Mutating an antibody Fv against a CAP domain-containing protein

The target was a CAP domain-containing protein from a Microthrixaceae bacterium.

Target sequence: MKTRAKTLLLVPVLAFLLAGCEGGEFARSIQLTNQYREAHGVHVVLNNATLQAKAQNWAEVLAAEGRLVHSNLAEGAGGGWHALGENLAMASSIDEAQQLFVNSPSHRRTLVSSRYNQVGVGVATRGGRYYVVQVFGG

Starting Fv, with each chain numbered sequentially: VH: EVQLVESGGGLVQPGGSLRLSCEASEIDFSKHGYNWVRQAPGKGLEWVSIINRVGETNYADSVKGRFTISRDNSKNTMYLQMNSLRAEDTAVYYCARRLGVDRFDFWGQGTLVTVSS VL: QSVLTQPPSVSAAPGQKVTISCSGSSSDDDLGDVSWYQQLPGTAPKLLIYDDDKRPSGIPDRFSGSKSGTSATLGITGLQTGDEADYYCGTTDFSTETFVFGGGTKLTVL

Folding the sequences together gives this model.
Amino acid sequence: MKTRAKTLLLVPVLAFLLAGCEGGEFARSIQLTNQYREAHGVHVVLNNATLQAKAQNWAEVLAAEGRLVHSNLAEGAGGGWHALGENLAMASSIDEAQQLFVNSPSHRRTLVSSRYNQVGVGVATRGGRYYVVQVFGG
Amino acid sequence: EVQLVESGGGLVQPGGSLRLSCEASEIDFSKHGYNWVRQAPGKGLEWVSIINRVGETNYADSVKGRFTISRDNSKNTMYLQMNSLRAEDTAVYYCARRLGVDRFDFWGQGTLVTVSS
Amino acid sequence: QSVLTQPPSVSAAPGQKVTISCSGSSSDDDLGDVSWYQQLPGTAPKLLIYDDDKRPSGIPDRFSGSKSGTSATLGITGLQTGDEADYYCGTTDFSTETFVFGGGTKLTVL
């Protein structure tokens, strides 16, 4: 009996080897953010698991509602932050979402703020659209 | 320590052109954004232009279309090409290094541009 | 933020404390990150404060910055005659992607 054949070859865990799905999407958002920050002489932000979980939960709320509304920033962010910030976009791709952030004065201010050293990104999809949430902490 | 040295100022007639240079004494020139800031005689500071580390530029409305900022990383030098000069462009022109959105941490000594008929 | 307003002058005696205000005109937003610059007579500007309240290396702690809403303040304690200079605030205008300086404040130490 080959009780593990389906687990080794066909499980969604091996689908993680397509690496470009969920992990690739928030990683791409962080990469683009850090490219922009470095272009403006600001230190990079590092992934924070608590902020990422908060951002992911909120992205799923936004996708379920089909609209953009800011979260309660302190909720789910953990303690010890001197500053928190949040960017939201609905777009057809991660790169388009980033362009929307760059082209918006309030989002751009958050992207390049030297107050932050950590970020969490959430990505959810609905109806062919990405809901991208960035939560910054410092 | 970073040193910035401006050159290329002088007397020019209205409608004329000048090119300013800012040479930086730092090995990391290519890693930073640079700005021009001017100060008319007896007046305050006015931001003029930026070029960031990837070559993206922006300008104050008062100079847009007439001034062009550029950089040559192989020479550690930033430039300001000033065309269609007007009397109100008369100022000391400073170059300044910019970190982030508000941190102009090193300045040159300035070069005087006088636009007079 | 298209305009930053500063008092044209302030004065105080040596050893005293002075504050210099910087006010934005935007009715819908707080000020962005604020920096402060000292310009001694005949010299280039020098950074004193960035990110509202941070001092670069080499700036003594008698210089301080703060921000509340649409207003920022530079504080100088233990005034010295060498502090006599023009002081400028500055901030990024994110709507135009430009930078704006205040009109400047002349500090006289009497």

All structures and all statements about binding below come from computation, and none rests on an experimental measurement.

Round 1. With light-chain D30V in CDR-L1, predicted affinity rose over that of the starting design. The aspartate had only grazed target R109, whereas the valine packed against target P105, in a helix. A proline ring offers a nonpolar surface, which probably suited a small hydrophobic side chain better than a carboxylate that had found no firm partner. This variant became the reference, the design on which further mutations were made and against which they were judged.

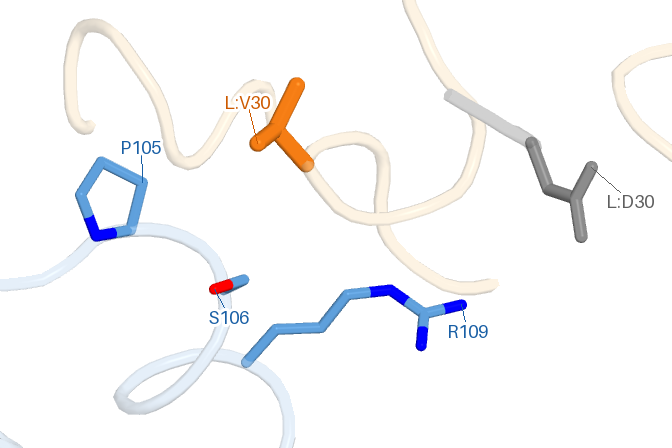
Light-chain D30V near target P105, S106 and R109, with the old binder laid onto the new pose, the old side chain gray, the new one orange and target residues blue. These views use one predicted model apiece and draw its polar contacts as dashes; the discussion ignores those that don't recur across predictions.

Round 2. Heavy-chain V101Y in CDR-H3 and light-chain D51N in CDR-L2 were made together, and the modelled interface improved. Heavy-chain V101 had packed on target V112; the tyrosine kept that contact and also reached target H40, bridging two helical stretches. Light-chain N51 preserved the aspartate's hydrogen bond to target S114, and added packing on target R115 and a backbone hydrogen bond with it. Elsewhere, heavy-chain E56 and D102 formed hydrogen bonds to target H40 and S114, respectively, and light-chain D29 settled against target S106. Heavy-chain G100 lost a backbone hydrogen bond with target G41. Both mutations broadened their contacts, so neither could be credited alone, and both were carried forward.

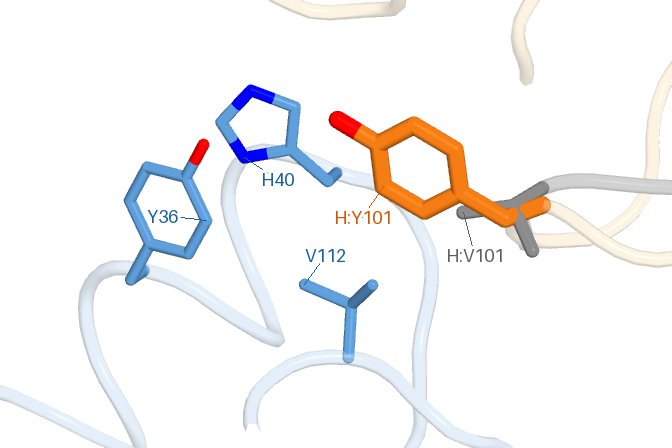
Heavy-chain V101Y with target Y36, H40 and V112.

Round 3. Light-chain P56H, in CDR-L2, left predicted affinity essentially unchanged. Neither the proline nor the histidine made a lasting contact with the target, so the position appeared to lie outside the interface. The reference kept its proline.

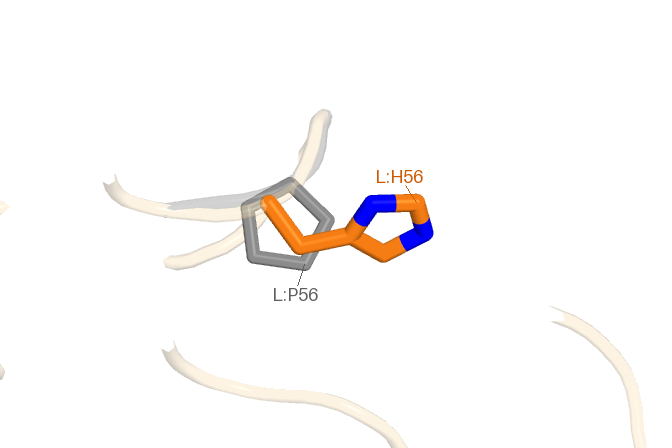
Light-chain P56H, with no target residue near enough to be drawn.

Round 4. After light-chain L31G in CDR-L1, the Fv was predicted to bind much worse. The leucine had made a hydrogen bond to target R109 through its backbone, but the glycine only brushed that residue. Light-chain D29 and V30 came away from target S106 and P105, and heavy-chain D102 lost its bond to target S114. New hydrogen bonds, from light-chain D33 to target S113 and S114 and from heavy-chain G100 to target G41, did not compensate. Glycine has the same backbone bonding groups as leucine, so the likely explanation was that the side chain had held the loop in shape. The mutation was dropped.

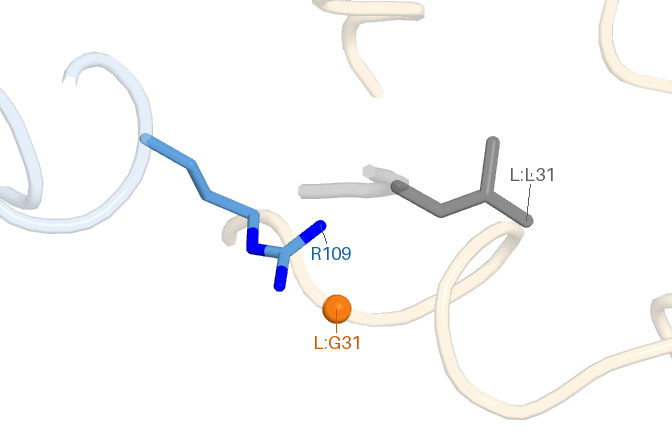
Light-chain L31G beside target R109.

Round 5. Heavy-chain Y101V was combined with light-chain D29T and V30D, and predicted affinity fell sharply. The reversions at heavy-chain 101 and light-chain 30 gave up the packing on target H40 and P105, while light-chain T29 failed to keep the contact with target S106. The hydrogen bonds from heavy-chain E56 and D102 disappeared, and light-chain K67, in the framework, lay close to the like charge of target R115. The loss was consistent with rounds 1 and 2, although it could not be divided among the three mutations. None was kept.

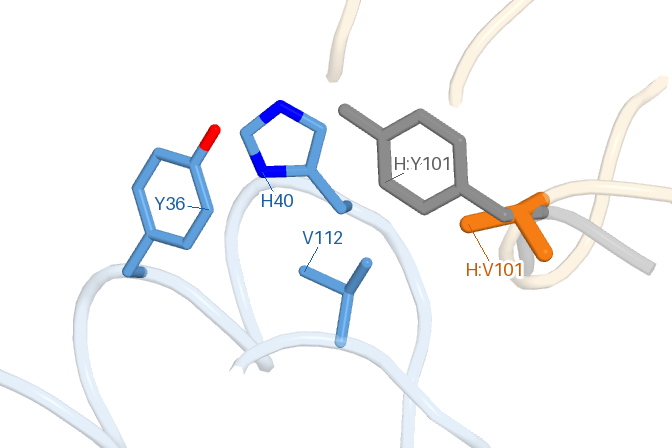
Heavy-chain Y101V with target Y36, H40 and V112.

Round 6. The variant carrying light-chain L31I was predicted to bind about as well as the reference. Isoleucine preserved the backbone hydrogen bond to target R109, and neighbouring light-chain V30 added a contact with target S106. Set beside the glycine result, this suggested that the position needed a bulky aliphatic side chain to support the loop, with the exact branching mattering little. Leucine stayed in the reference.

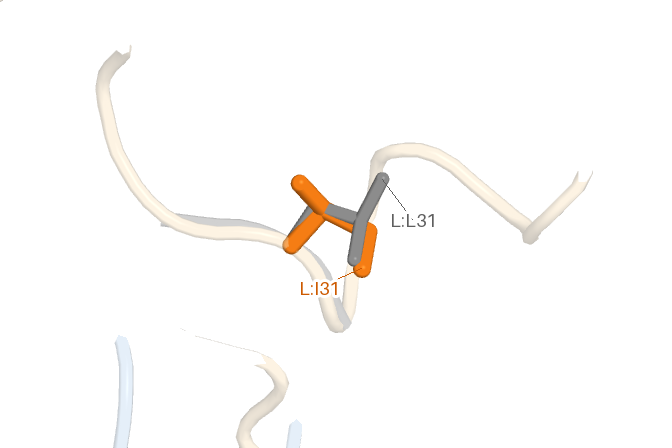
Light-chain L31I, with no target residue within drawing range.

Round 7. Light-chain F94W was introduced in CDR-L3, and the modelled interface deteriorated severely. The phenylalanine had nestled among target P105, R108, R109 and V112 along one helix, and had made a backbone hydrogen bond with R108. With tryptophan, the complex could no longer be modelled reliably, leaving no new contacts to interpret. The larger indole may simply not have fitted a site that suited a phenyl ring. Phenylalanine was retained.

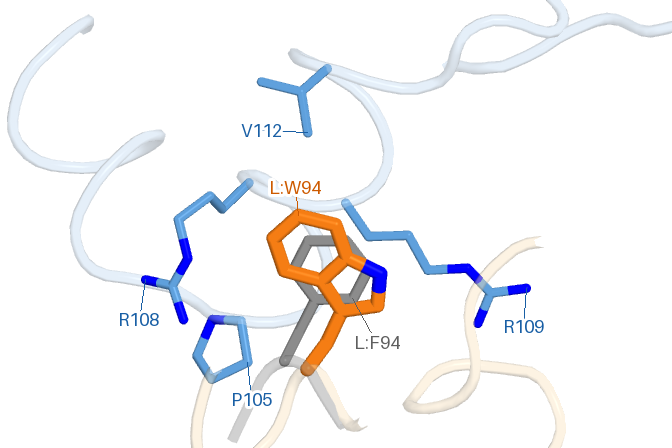
Light-chain F94W with target P105, R108, R109 and V112.

Round 8. Predicted affinity fell with heavy-chain G100L in CDR-H3. The glycine had sat in light contact with target H40, G41 and V42, where a helix gives way to a loop, and the leucine packed on target V42 and S114. That added packing did not explain the decline. Possibly the binder loop needed the backbone freedom of glycine, or its small size, to approach the target closely. The reference kept G100.

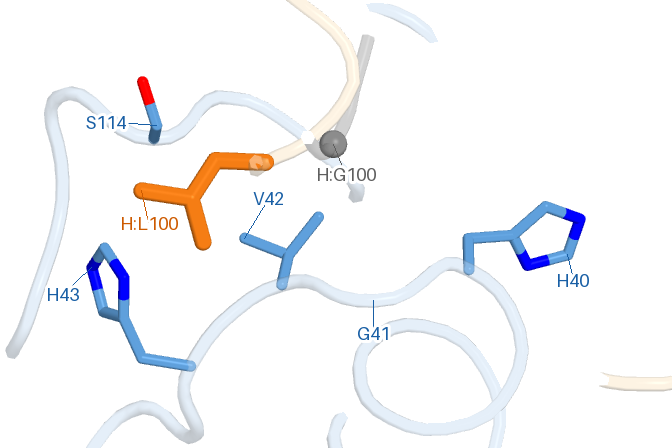
Heavy-chain G100L among target H40, G41, V42, H43 and S114.

Round 9. Heavy-chain D102S, also in CDR-H3, gave a design that was predicted to bind worse. The aspartate had hydrogen-bonded to target S114, whereas the shorter, neutral serine found no stable partner. A carboxylate probably offered better reach and a stronger acceptor for this loop residue. The backbone bond between heavy-chain G100 and target G41 returned, as it had in rounds 4 and 5, again without rescuing the design. The serine was discarded.

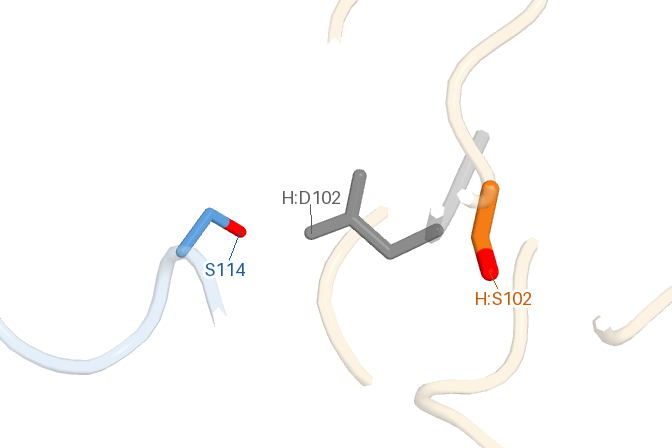
Heavy-chain D102S next to target S114.

Round 10. Heavy-chain V54I was made in CDR-H2, and the modelled interface improved. Both residues packed on target A39, in a helix, and no contact changed elsewhere. Alanine presents only a small hydrophobic patch, and the extra carbon of isoleucine may have covered it more snugly. The variant became the new reference.

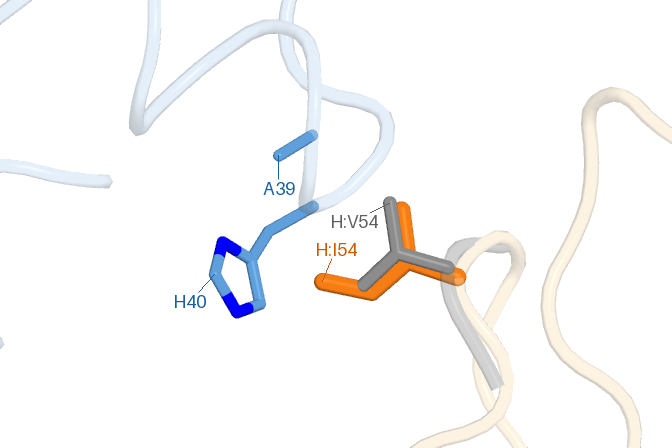
Heavy-chain V54I with target A39 and H40.

Round 11. When heavy-chain G55N in CDR-H2, heavy-chain L99E in CDR-H3 and light-chain D29S in CDR-L1 were combined, predicted affinity rose. Heavy-chain position 55 stayed clear of the target before and after, and position 99 went from no steady contact to a glancing one with target G41. Light-chain S29 gave up the aspartate's packing on target S106, which light-chain V30 took over. These small shifts did not account for the gain or point to any single mutation, though they indicated that the light-chain D29 contact was replaceable. All three mutations entered the reference.

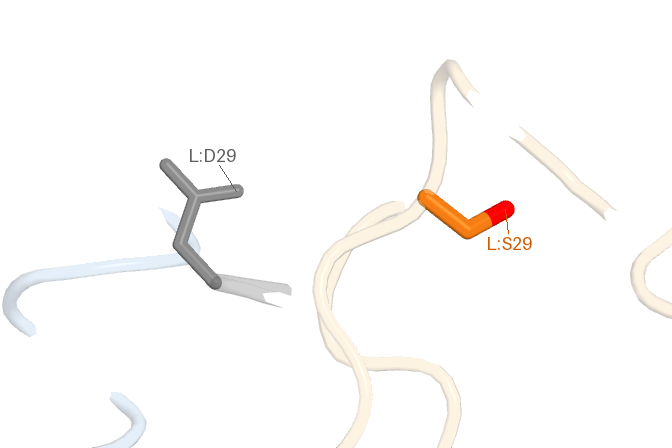
Light-chain D29S, with the old binder laid onto the new pose and no target residue close enough to be drawn.

Round 12. With heavy-chain Y101M, the modelled interface deteriorated. Methionine still packed on target V112 but, like valine earlier, missed target H40. Heavy-chain E56 and D102 lost their hydrogen bonds to target H40 and S114, light-chain N51 stopped packing on target R115, and the bond between heavy-chain G100 and target G41 reappeared. Because this mutation was made alone, it suggested that hydrophobicity was not enough here: the rigid tyrosine ring seemed to span H40 and V112 and to position the surrounding polar groups. Tyrosine remained.

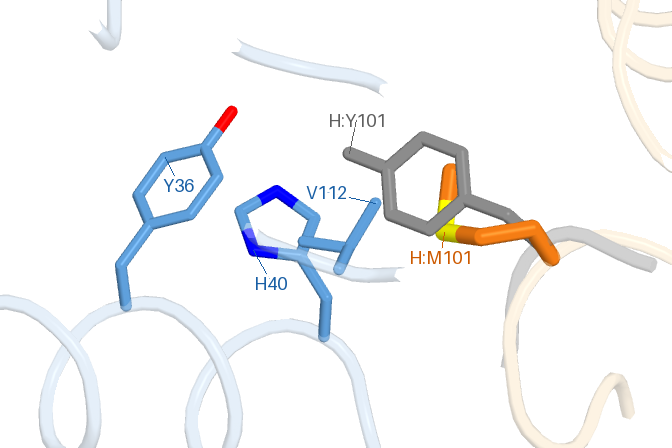
Heavy-chain Y101M with target Y36, H40 and V112.

Round 13. The Fv with light-chain K54E, in CDR-L2, was predicted to bind better. Neither side chain held a contact with the target, but the neighbours rearranged. Light-chain D53 gained a hydrogen bond to target H82, in a strand, light-chain D52 packed on target R115, and light-chain D33 traded its salt bridge with R115 for a hydrogen bond to target S113. Light-chain E97 lost its packing on target R108 but kept the salt bridge. The benefit was presumably indirect, arising from a shifted loop or from a more negative surface facing an arginine-rich site. The glutamate was carried forward.

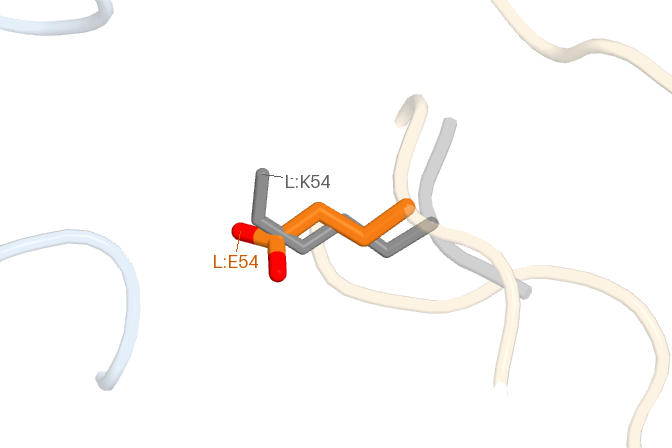
Light-chain K54E, with no target residue near enough to be shown.

Round 14. Light-chain D53T, in CDR-L2, made predicted affinity fall. The aspartate had packed against and hydrogen-bonded to target H82 while forming a salt bridge with target R115; threonine maintained none of this. Light-chain D52 also lost its packing on R115, and the return of the salt bridge from light-chain D33 did not make up the difference. A carboxylate seemed well suited to serving the histidine and the arginine at once, and D53 was kept.

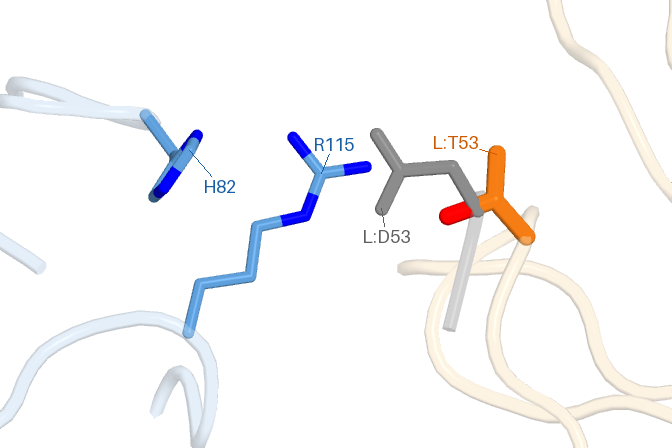
Light-chain D53T with target H82 and R115.

Round 15. Heavy-chain D102Y was paired with light-chain E97T in CDR-L3, and the Fv was predicted to bind far worse. In the reference, heavy-chain D102 had hydrogen-bonded to target S114 and light-chain E97 had formed a salt bridge with target R108. The double mutant yielded no trustworthy binding pose. Removing both acidic anchors was a plausible cause, as was the bulk of the tyrosine. Round 9 had supported a role for D102, but E97T was never tested alone. Both mutations were rejected.

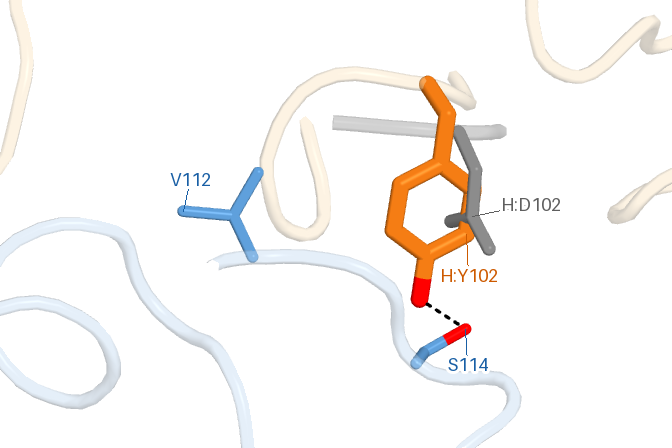
Heavy-chain D102Y near target V112 and S114.

Round 16. Predicted affinity fell when heavy-chain I54V was combined with light-chain D33P in CDR-L1. The valine still packed on target A39, although round 10 had favored isoleucine there. Light-chain D33 had hydrogen-bonded to target S113 and packed on target R115, and the proline did neither. Light-chain D52 lost its packing on R115, and light-chain D53 came away from target H82. Proline lacks a polar side chain and restricts the backbone, so it may have unsettled this network, but its share of the loss was not isolated. The reference was unchanged.

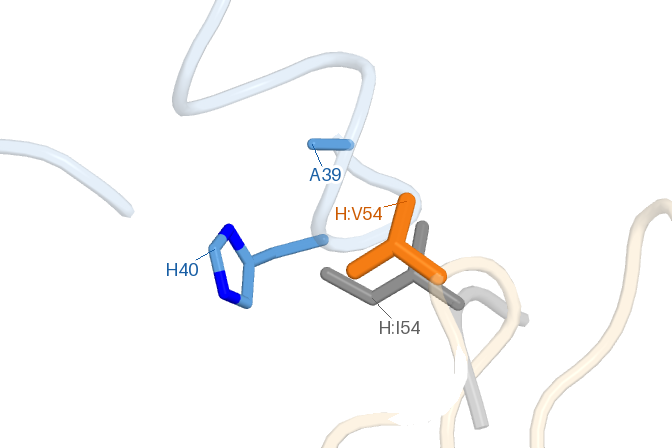
Heavy-chain I54V with target A39 and H40.

Round 17. Light-chain G32N, D52S and F94W were introduced together, and the modelled interface deteriorated drastically. Previously, light-chain G32 in CDR-L1 had skimmed target R109, light-chain D52 had packed on and salt-bridged to target R115, and light-chain F94 had occupied its site on the helix. No dependable pose emerged for the variant. F94W alone had produced the same result in round 7, so little could be concluded about the other two mutations. None was adopted.

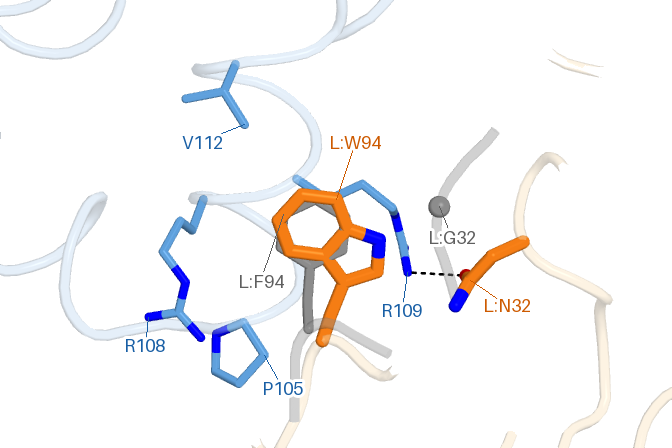
Light-chain F94W and G32N with target P105, R108, R109 and V112.

The best design overall was the reference established in round 13. It carried heavy-chain V54I, G55N, L99E and V101Y, and light-chain D29S, D30V, D51N and K54E. Its interface was modelled with confidence, and it was predicted to bind far better than the starting Fv.

Final sequence: VH: EVQLVESGGGLVQPGGSLRLSCEASEIDFSKHGYNWVRQAPGKGLEWVSIINRINETNYADSVKGRFTISRDNSKNTMYLQMNSLRAEDTAVYYCARREGYDRFDFWGQGTLVTVSS VL: QSVLTQPPSVSAAPGQKVTISCSGSSSDSVLGDVSWYQQLPGTAPKLLIYNDDERPSGIPDRFSGSKSGTSATLGITGLQTGDEADYYCGTTDFSTETFVFGGGTKLTVL

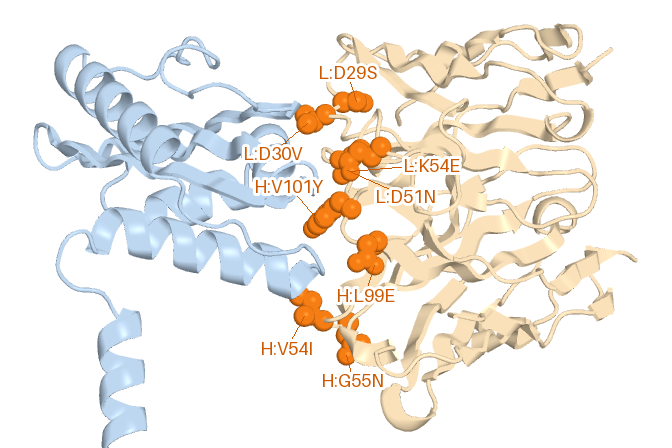
The whole final complex, with the target pale blue, the binder pale orange and side chains that differ from the start shown as orange spheres.

On the helical surface of this target, the predictions favored closely fitted nonpolar side chains. Light-chain F94 lay among target P105, R108, R109 and V112, with light-chain V30 beside it on P105, S106 and R109. Leucine or isoleucine at light-chain 31 supported a backbone bond to R109. On the heavy chain, an aromatic Y101 bridged target H40 and V112, and I54 covered target A39.

Around that packing, the predictions favored polar and mostly acidic partners. Heavy-chain D102 and light-chain N51 engaged target S114, light-chain D33 engaged S113, and light-chain D52 and D53 paired with R115, with D53 also reaching H82. Glutamate was preferred to lysine at nearby light-chain 54. Light-chain E97 met target R108, and heavy-chain R53, E56 and R103 bonded to target E38, H40 and S114, respectively, though none of these was tested individually. The changes the predictions argued against were tryptophan at light-chain 94, glycine at light-chain 31, leucine in place of heavy-chain G100, methionine in place of heavy-chain Y101, and loss of the carboxylate at heavy-chain 102 or light-chain 53.